The surface this binder covers on the glutathione-dependent thiol reductase from Thiomicrospira consists of an alanine-rich stretch of helix, the loop that follows it, and a neighbouring patch of strands and loop. The small alanine side chains leave the helix backbone fairly accessible, and charged residues lie to either side.

The target sequence is: MILYGIANCDTVRKAKKLLEQAAHPFRFHDFRKEGLTPTMIQAWLAYADYSQLINKRSTTWKGLNESEQQAIESQDLERVCQHPTLIKRPLLDTGSKLLIGFNASEYQSL

The starting design, a 64-residue minibinder, is: SEEEIEENIARYRRRAIELMIELIELAKAGKEDSEEYKRTMRKFINIVSAIMSLMEELRRLQNQ

Predicted complex (target, then binder):
């Protein structure tokens, strides 16, 4: 399993703790250290709809101008990768599905 | 790493097969114009694109 996010995020820490307590082997991918690529997003889009991945309530989204927001709404993946804090966190790639955000019941059902 | 790329290619190929089966079943149900078919096709195109990008990255690492 691969857990994606940003290390300082509270929901990411909760996800890590639950996976460790359940002894699920996983790797953590930190967007700030390891980056975010269009290839990664394309892989997630095989499991989820695009609107599920983008956090439009984030300060990152609200700080974008209209041109940037239009590009992101039109699935300009390179533009999304320039603003990794747009991605809902955490993401858990289980190998068969993608869990978006932290929901303890979903993690406990693994 | 080359091992991580190979693992991702393998599991993404399995996902691509699942999506192709879903597309076939939707076509058999006459749903080729449905939003469900269009959404599933977009998912299939996305995973194929990801596989192709990873295969190219693997080729580059193996030729260094």
């Amino acid at each position: 399993m691969i857990l994606y996010g940003i290390a300082n995020c509270d929901t990411v820490r909760k996800a890590k703790k639950l996976l460790e307590q359940a002894a699920h082997p996983f790797r953590f991918h930190d967007f700030r250290k390891e980056g975010l690529t269009p290839t990664m997003i394309q892989a997630w889009l095989a499991y989820a709809d695009y609107s599920q991945l983008i956090n439009k309530r984030s300060t990152t989204w609200k700080g974008l101008n209209e041109s940037e927001q239009q590009a992101i709404e039109s699935q300009d993946l390179e533009r999304v990768c320039q603003h990794p804090t747009l991605i809902k966190r955490p993401l858990l790639d289980t190998g068969s599905k993608l869990l978006i955000g932290f929901n303890a019941s979903e993690y406990q059902s693994l | 790493s080359e091992e991580e790329i190979e693992e991702n290619i393998a599991r993404y190929r399995r996902r691509a097969i699942e999506l192709m089966i879903e597309l076939i079943e939707l076509a058999k149900a006459g749903k080729e114009d449905s939003e469900e078919y269009k959404r599933t096709m977009r998912k299939f195109i996305n995973i194929v694109s990801a596989i192709m990008s990873l295969m190219e990255e693997l080729r580059r690492l193996q030729n260094q």

Two binder helices form the starting interface. On helix 1, E4 and R11 make salt bridges with target R27 and D93 respectively, while Y12 and R15 meet the target helix. On helix 2, K43, N46, I47, A50, S53 and L54 lie along that same helix, between target T39 and A46. All structures here are computed, and each effect on binding comes from a calculated score of the interface rather than from a measurement. Each variant is made from, and compared with, the best design so far, called the parent sequence.

The first variant carries N8D on helix 1, where the asparagine only grazes target I2. The predicted effect is negative, and the starting design remains the parent. D8 forms a salt bridge with target R27, and binder E4 now rests against that arginine too. These contacts do not explain the loss, but they show that a new charge pair need not improve an interface.

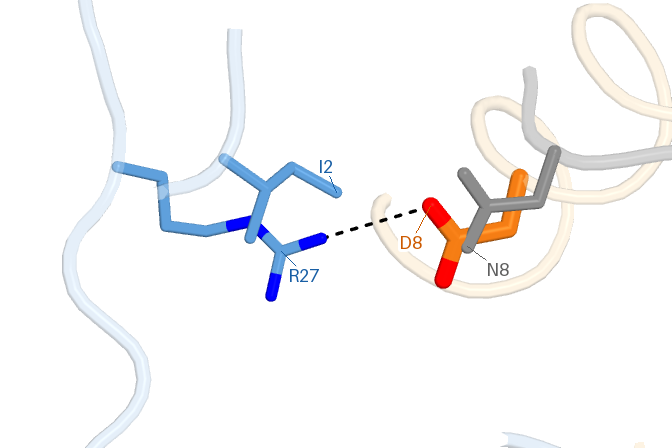
N8D is shown with target I2 and R27, with the old side chain in gray, the new one in orange and the target's residues in blue. Here and below, any dashes link polar atoms that lie close in one sampled model; the description keeps to bonds found in a majority of the models.

On helix 2, K43F replaces a lysine that lies against target A46. The mutation is predicted to strengthen binding, and it enters the parent sequence. The phenylalanine covers target A46, Y47 and A48. Around it, binder R39 and R42 gain salt bridges with target D49, and binder N46 gains a hydrogen bond to target Q42. A broad, rigid ring probably suits this nonpolar end of the target helix better than a flexible, charged chain, and it may settle its neighbours into place.

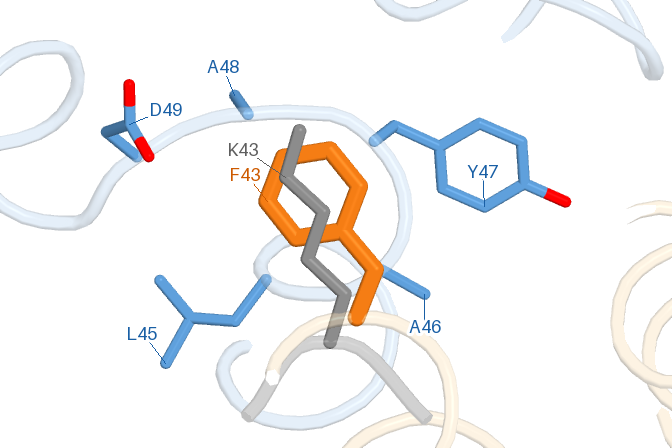
K43F is shown beside target L45, A46, Y47, A48 and D49.

E4I changes a glutamate near the start of helix 1 that, in the current parent, has only a glancing contact with target R27. This variant is superior by the score, so I4 is carried forward with F43. The isoleucine is just as marginally in touch with target R27, and the contacts offer no clear reason for the gain.

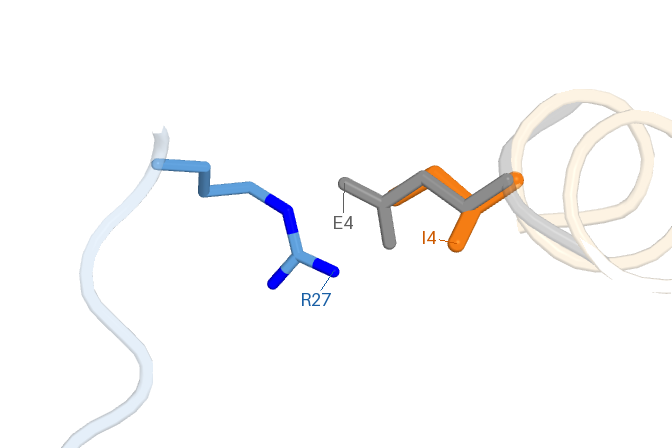
E4I is shown next to target R27.

The next variant combines R15K on helix 1 with I47V on helix 2. Binder R15 donates a hydrogen bond to the backbone of target A46 and leans on Y47, while binder I47 sits over target A43 and A46. By the model, the variant is much less likely to bind, and neither mutation is kept. K15 touches target A46 and Y47 without the hydrogen bond, and V47 loses target A43, although binder F43 gains contact with target D49. Either loss could matter, and this pair alone cannot separate them.

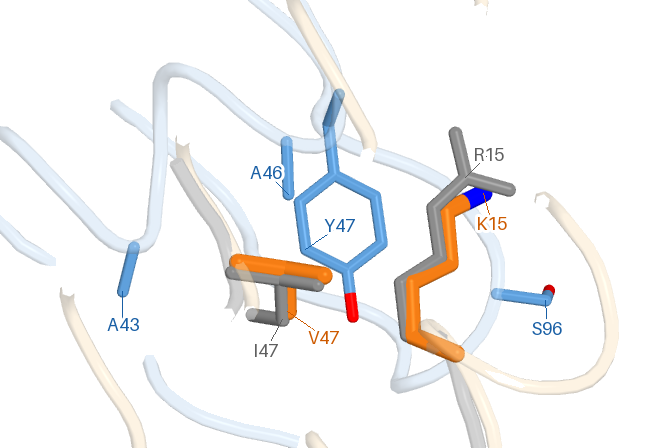
R15K and I47V are shown with target A43, A46, Y47 and S96.

R11M and F43K also alter both helices. In the parent, R11 pairs with target D93 and lies against G95, and F43 spans target A46, Y47 and A48. The combination is predicted to be very harmful and is dropped. M11 keeps the contact with target G95 but cannot form the salt bridge, and K43 reaches only target A46. Elsewhere, binder R42 loses its bridge to target D49, binder N46 its hydrogen bond to the backbone of target L45, and binder S49 its contact with target Q42. Undoing K43F plausibly accounts for part of the decline, while the share due to R11M is unknown.

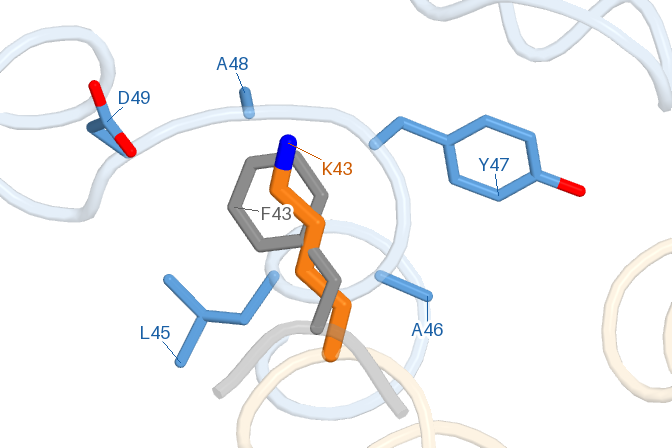
F43K is shown with target L45, A46, Y47, A48 and D49.

Y12H exchanges the helix 1 tyrosine that rests on target A43 for a smaller ring. It is predicted to be harmless but brings no clear gain, so the parent keeps Y12. The histidine still meets target A43, and binder F43 picks up a contact with target L45. Either ring seems sufficient to cover the alanine's methyl group.

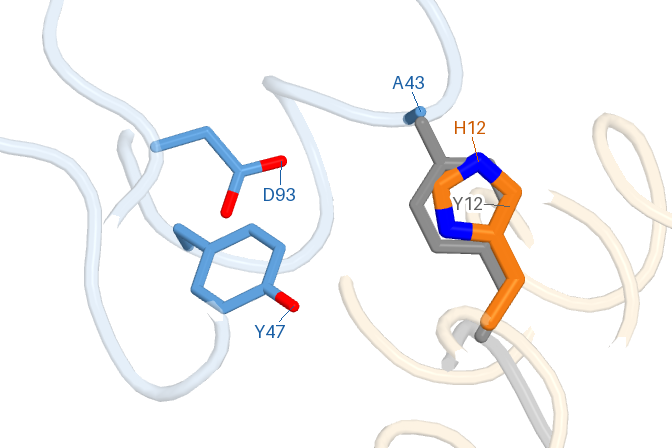
Y12H is shown near target A43, Y47 and D93.

R15V places a short, branched side chain where the arginine bonds to the backbone of target A46 and lies along Y47. The predicted effect is strongly negative, and the parent is unchanged. The model finds no reliable placement for this binder, so its contacts cannot be described. Valine has neither the reach nor the side-chain hydrogen-bond donors of arginine, which suggests that an important anchor has been removed.

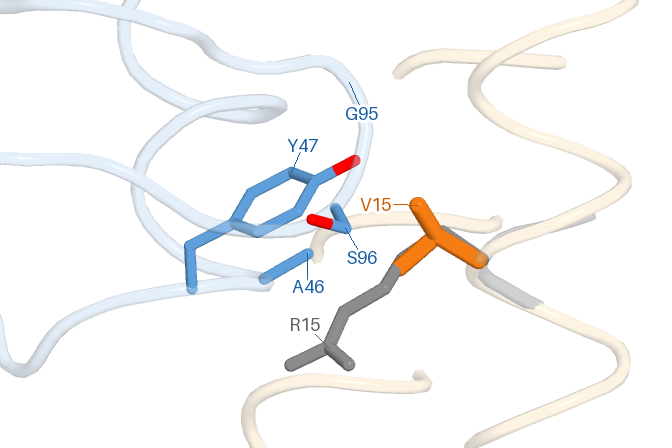
R15V is laid onto the parent's pose, with target A46, Y47, G95 and S96 drawn.

On helix 2, A50H enlarges an alanine that sits against target Q42 and A43. The variant is far inferior by the score, and A50 stays. The histidine touches target T39 as well as Q42 and A43, but binder Y12 and I47 both lose target A43, and binder R39 loses its salt bridge with target D49. The ring probably acts as a wedge where the helices approach closely, adding local contact at the expense of the wider fit.

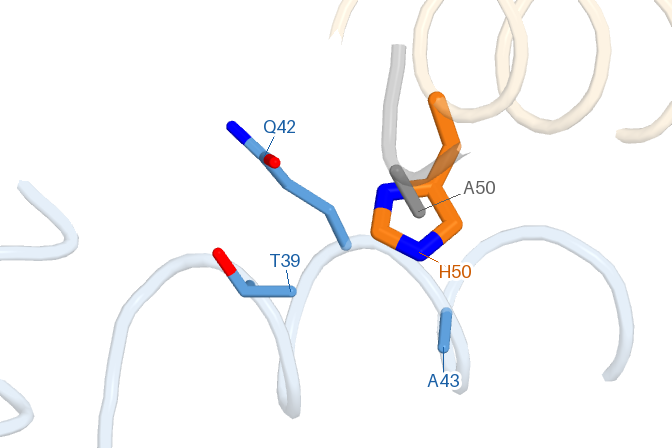
A50H is shown against target T39, Q42 and A43.

R13Q removes a charge from a helix 1 position that has no consistent contact with the target. By the model, the variant is about as likely to bind as the parent, which is retained. The glutamine does not engage the target either, as expected for a position outside the interface.

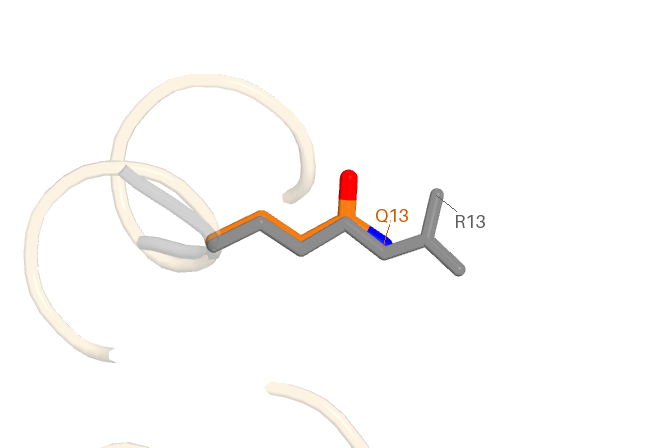
R13Q is shown with no target residue near enough to be drawn.

R15F puts an aromatic ring in place of the arginine that contacts target Y47 and the backbone of A46. It is predicted to weaken binding greatly and is not adopted. No dependable bound arrangement emerges. A phenyl ring could in principle stack against a tyrosine, but it cannot donate a hydrogen bond to a backbone carbonyl, so nonpolar bulk appears to be no substitute for the arginine's polar tip.

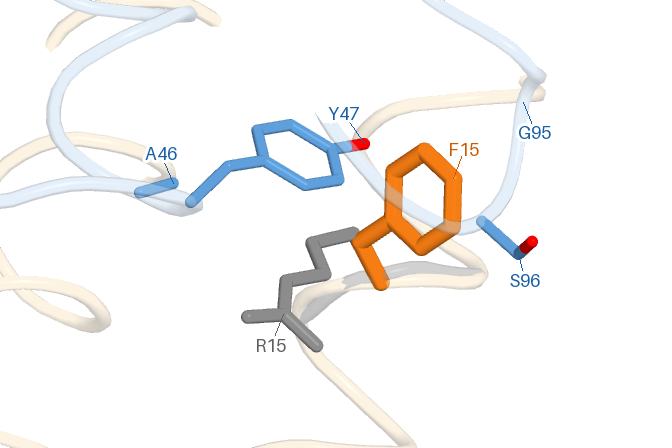
R15F is superimposed on the parent's pose beside target A46, Y47, G95 and S96.

R39N shortens a helix 2 arginine that lies against target D49 and forms a salt bridge with it. The mutation is predicted to be very harmful, and the parent keeps R39. The asparagine makes no lasting contact with the target. It is neutral and probably too short to reach the aspartate, and the size of the effect suggests that binder R42, which also pairs with target D49, cannot make up for it.

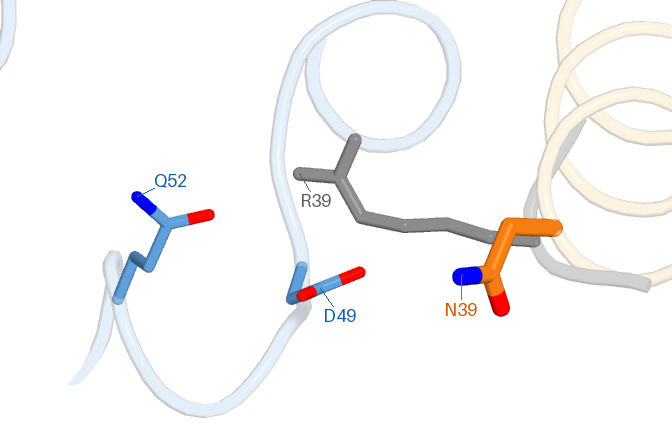
R39N is shown with target D49 and Q52.

R39M and I47D change that same partner of target D49 together with the isoleucine that covers target A43 and A46. The model makes this variant much less likely to bind, and both mutations are discarded. Its position on the target is uncertain. Methionine has length but no charge, and aspartate would bring a carboxylate against nonpolar alanines, where shedding water is costly. Either change could be responsible.

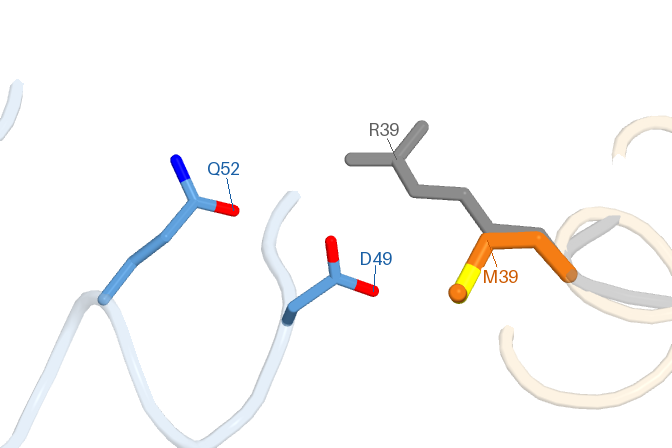
R39M is laid onto the parent's pose, alongside target D49 and Q52.

I47V now comes alone, trimming a carbon from the binder side chain over target A43 and A46. It is inferior by the score, and I47 remains. The valine reaches only target A46. Binder F43 gains contact with target D49, but binder N46 loses its hydrogen bond to the backbone of target L45, and binder S49 leaves target Q42. Isoleucine seems to fill a space that valine cannot. The decline is smaller than for R15K with I47V, which implies that the lysine carries a cost of its own in that pair.

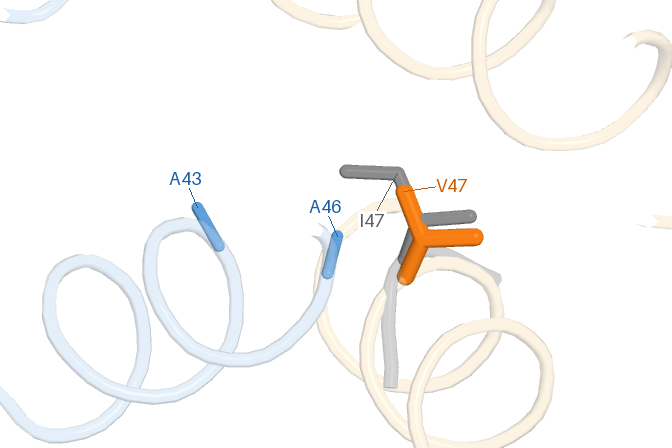
I47V is shown over target A43 and A46.

R11N and A50F replace the helix 1 arginine that meets target D93 and G95 and the helix 2 alanine facing target Q42 and A43. The predicted effect is large and negative, leaving the parent as it is. The model cannot settle on a bound position. Crowding by phenylalanine would agree with the A50H result, but the asparagine also gives up a salt bridge, and neither mutation is isolated here.

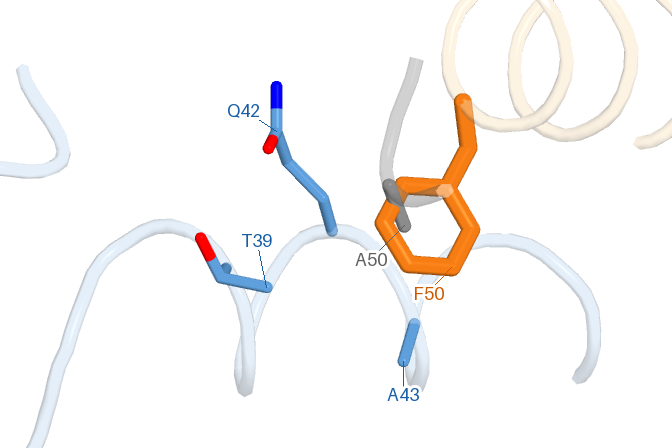
A50F is shown with target T39, Q42 and A43.

R15F is next paired with S53H. The arginine contacts the backbone of target A46 and the neighbouring Y47, while the serine, farther along helix 2, touches target T39. Together the mutations are predicted to weaken binding sharply, and neither is carried forward. The modelled complex is too uncertain to read. Since R15F alone already has a large negative effect, the variant says little about S53H.

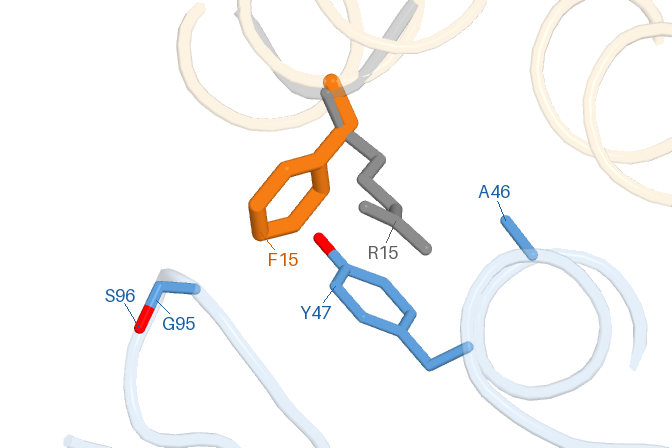
R15F from this double variant is laid onto the parent's pose, with target A46, Y47, G95 and S96.

R11Y and R15A replace the helix 1 arginines that engage target D93 and G95, and target A46 and Y47, respectively. This variant is far inferior by the score, and the parent stands. Again there is no trustworthy placement. The result fits the other replacements of binder R15, none of which supplies its backbone hydrogen bond, but the tyrosine's own effect cannot be separated out.

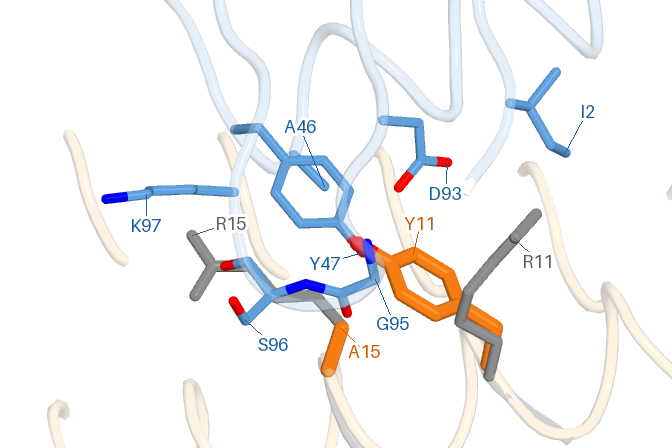
R11Y and R15A are overlaid on the parent's pose, with target I2, A46, Y47, D93, G95, S96 and K97.

R11H and Y12H put adjacent histidines on helix 1, where R11 bridges to target D93 and touches G95, and Y12 rests on target A43. The pair is predicted to be helpful, and both mutations join the parent sequence. H11 lies against target I2 and D93 and hydrogen-bonds to the aspartate, while H12 keeps target A43. Binder E7 gains a salt bridge and binder N8 a hydrogen bond with target R27, and binder R15 adds a hydrogen bond to the backbone of target S96. Because Y12H alone is neutral, the gain probably comes from R11H, by itself or in concert with H12. A compact ring that still bonds to the aspartate may let helix 1 sit more snugly against the target's strands.

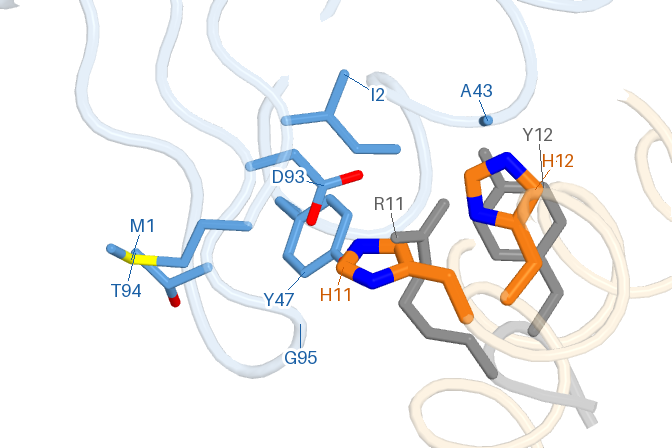
R11H and Y12H are shown with target M1, I2, A43, Y47, D93, T94 and G95.

This variant is the best design overall. It carries E4I, R11H, Y12H and K43F, has a confidently predicted interface and, by the model, is far more likely to bind than the starting design.

Its sequence is: SEEIIEENIAHHRRRAIELMIELIELAKAGKEDSEEYKRTMRFFINIVSAIMSLMEELRRLQNQ

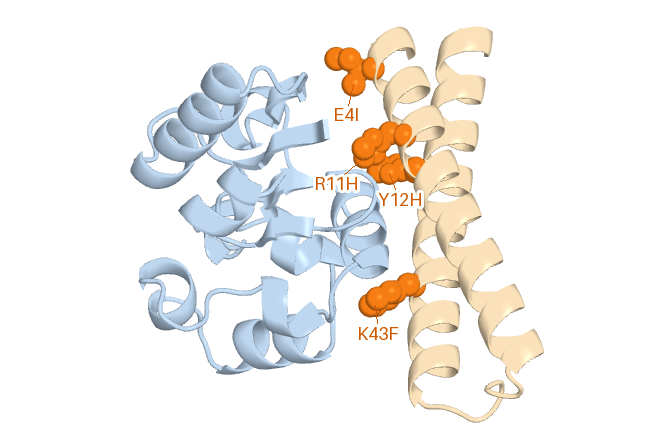
The whole final complex is shown with the target in pale blue, the binder in pale orange and the side chains that differ from the start as orange spheres.

The predictions favor a binder that fits closely over the target's helical alanines and is held by polar contacts on either side. On binder helix 2, that means an aromatic ring at position 43 to cover target A46, Y47 and A48, an isoleucine at 47 to reach both target A43 and A46, and a side chain as small as alanine at 50. Binder position 39 calls for a long, positively charged side chain to pair with target D49, which it shares with binder R42.

On binder helix 1, the predictions favor arginine at 15, where it can bond to the backbone of target A46 and S96, and even lysine appears to be an inadequate replacement. Histidine at 11, facing target I2 and D93, is favored in the company of H12, and either tyrosine or histidine at 12 can cover target A43. Isoleucine is preferred to glutamate at binder position 4 for reasons the contacts do not reveal, and position 13 tolerates glutamine. The binder changes to avoid, by the model, are replacing R15, removing the charge at 39, returning to lysine at 43, shortening I47, adding bulk at 50 and placing aspartate at 8.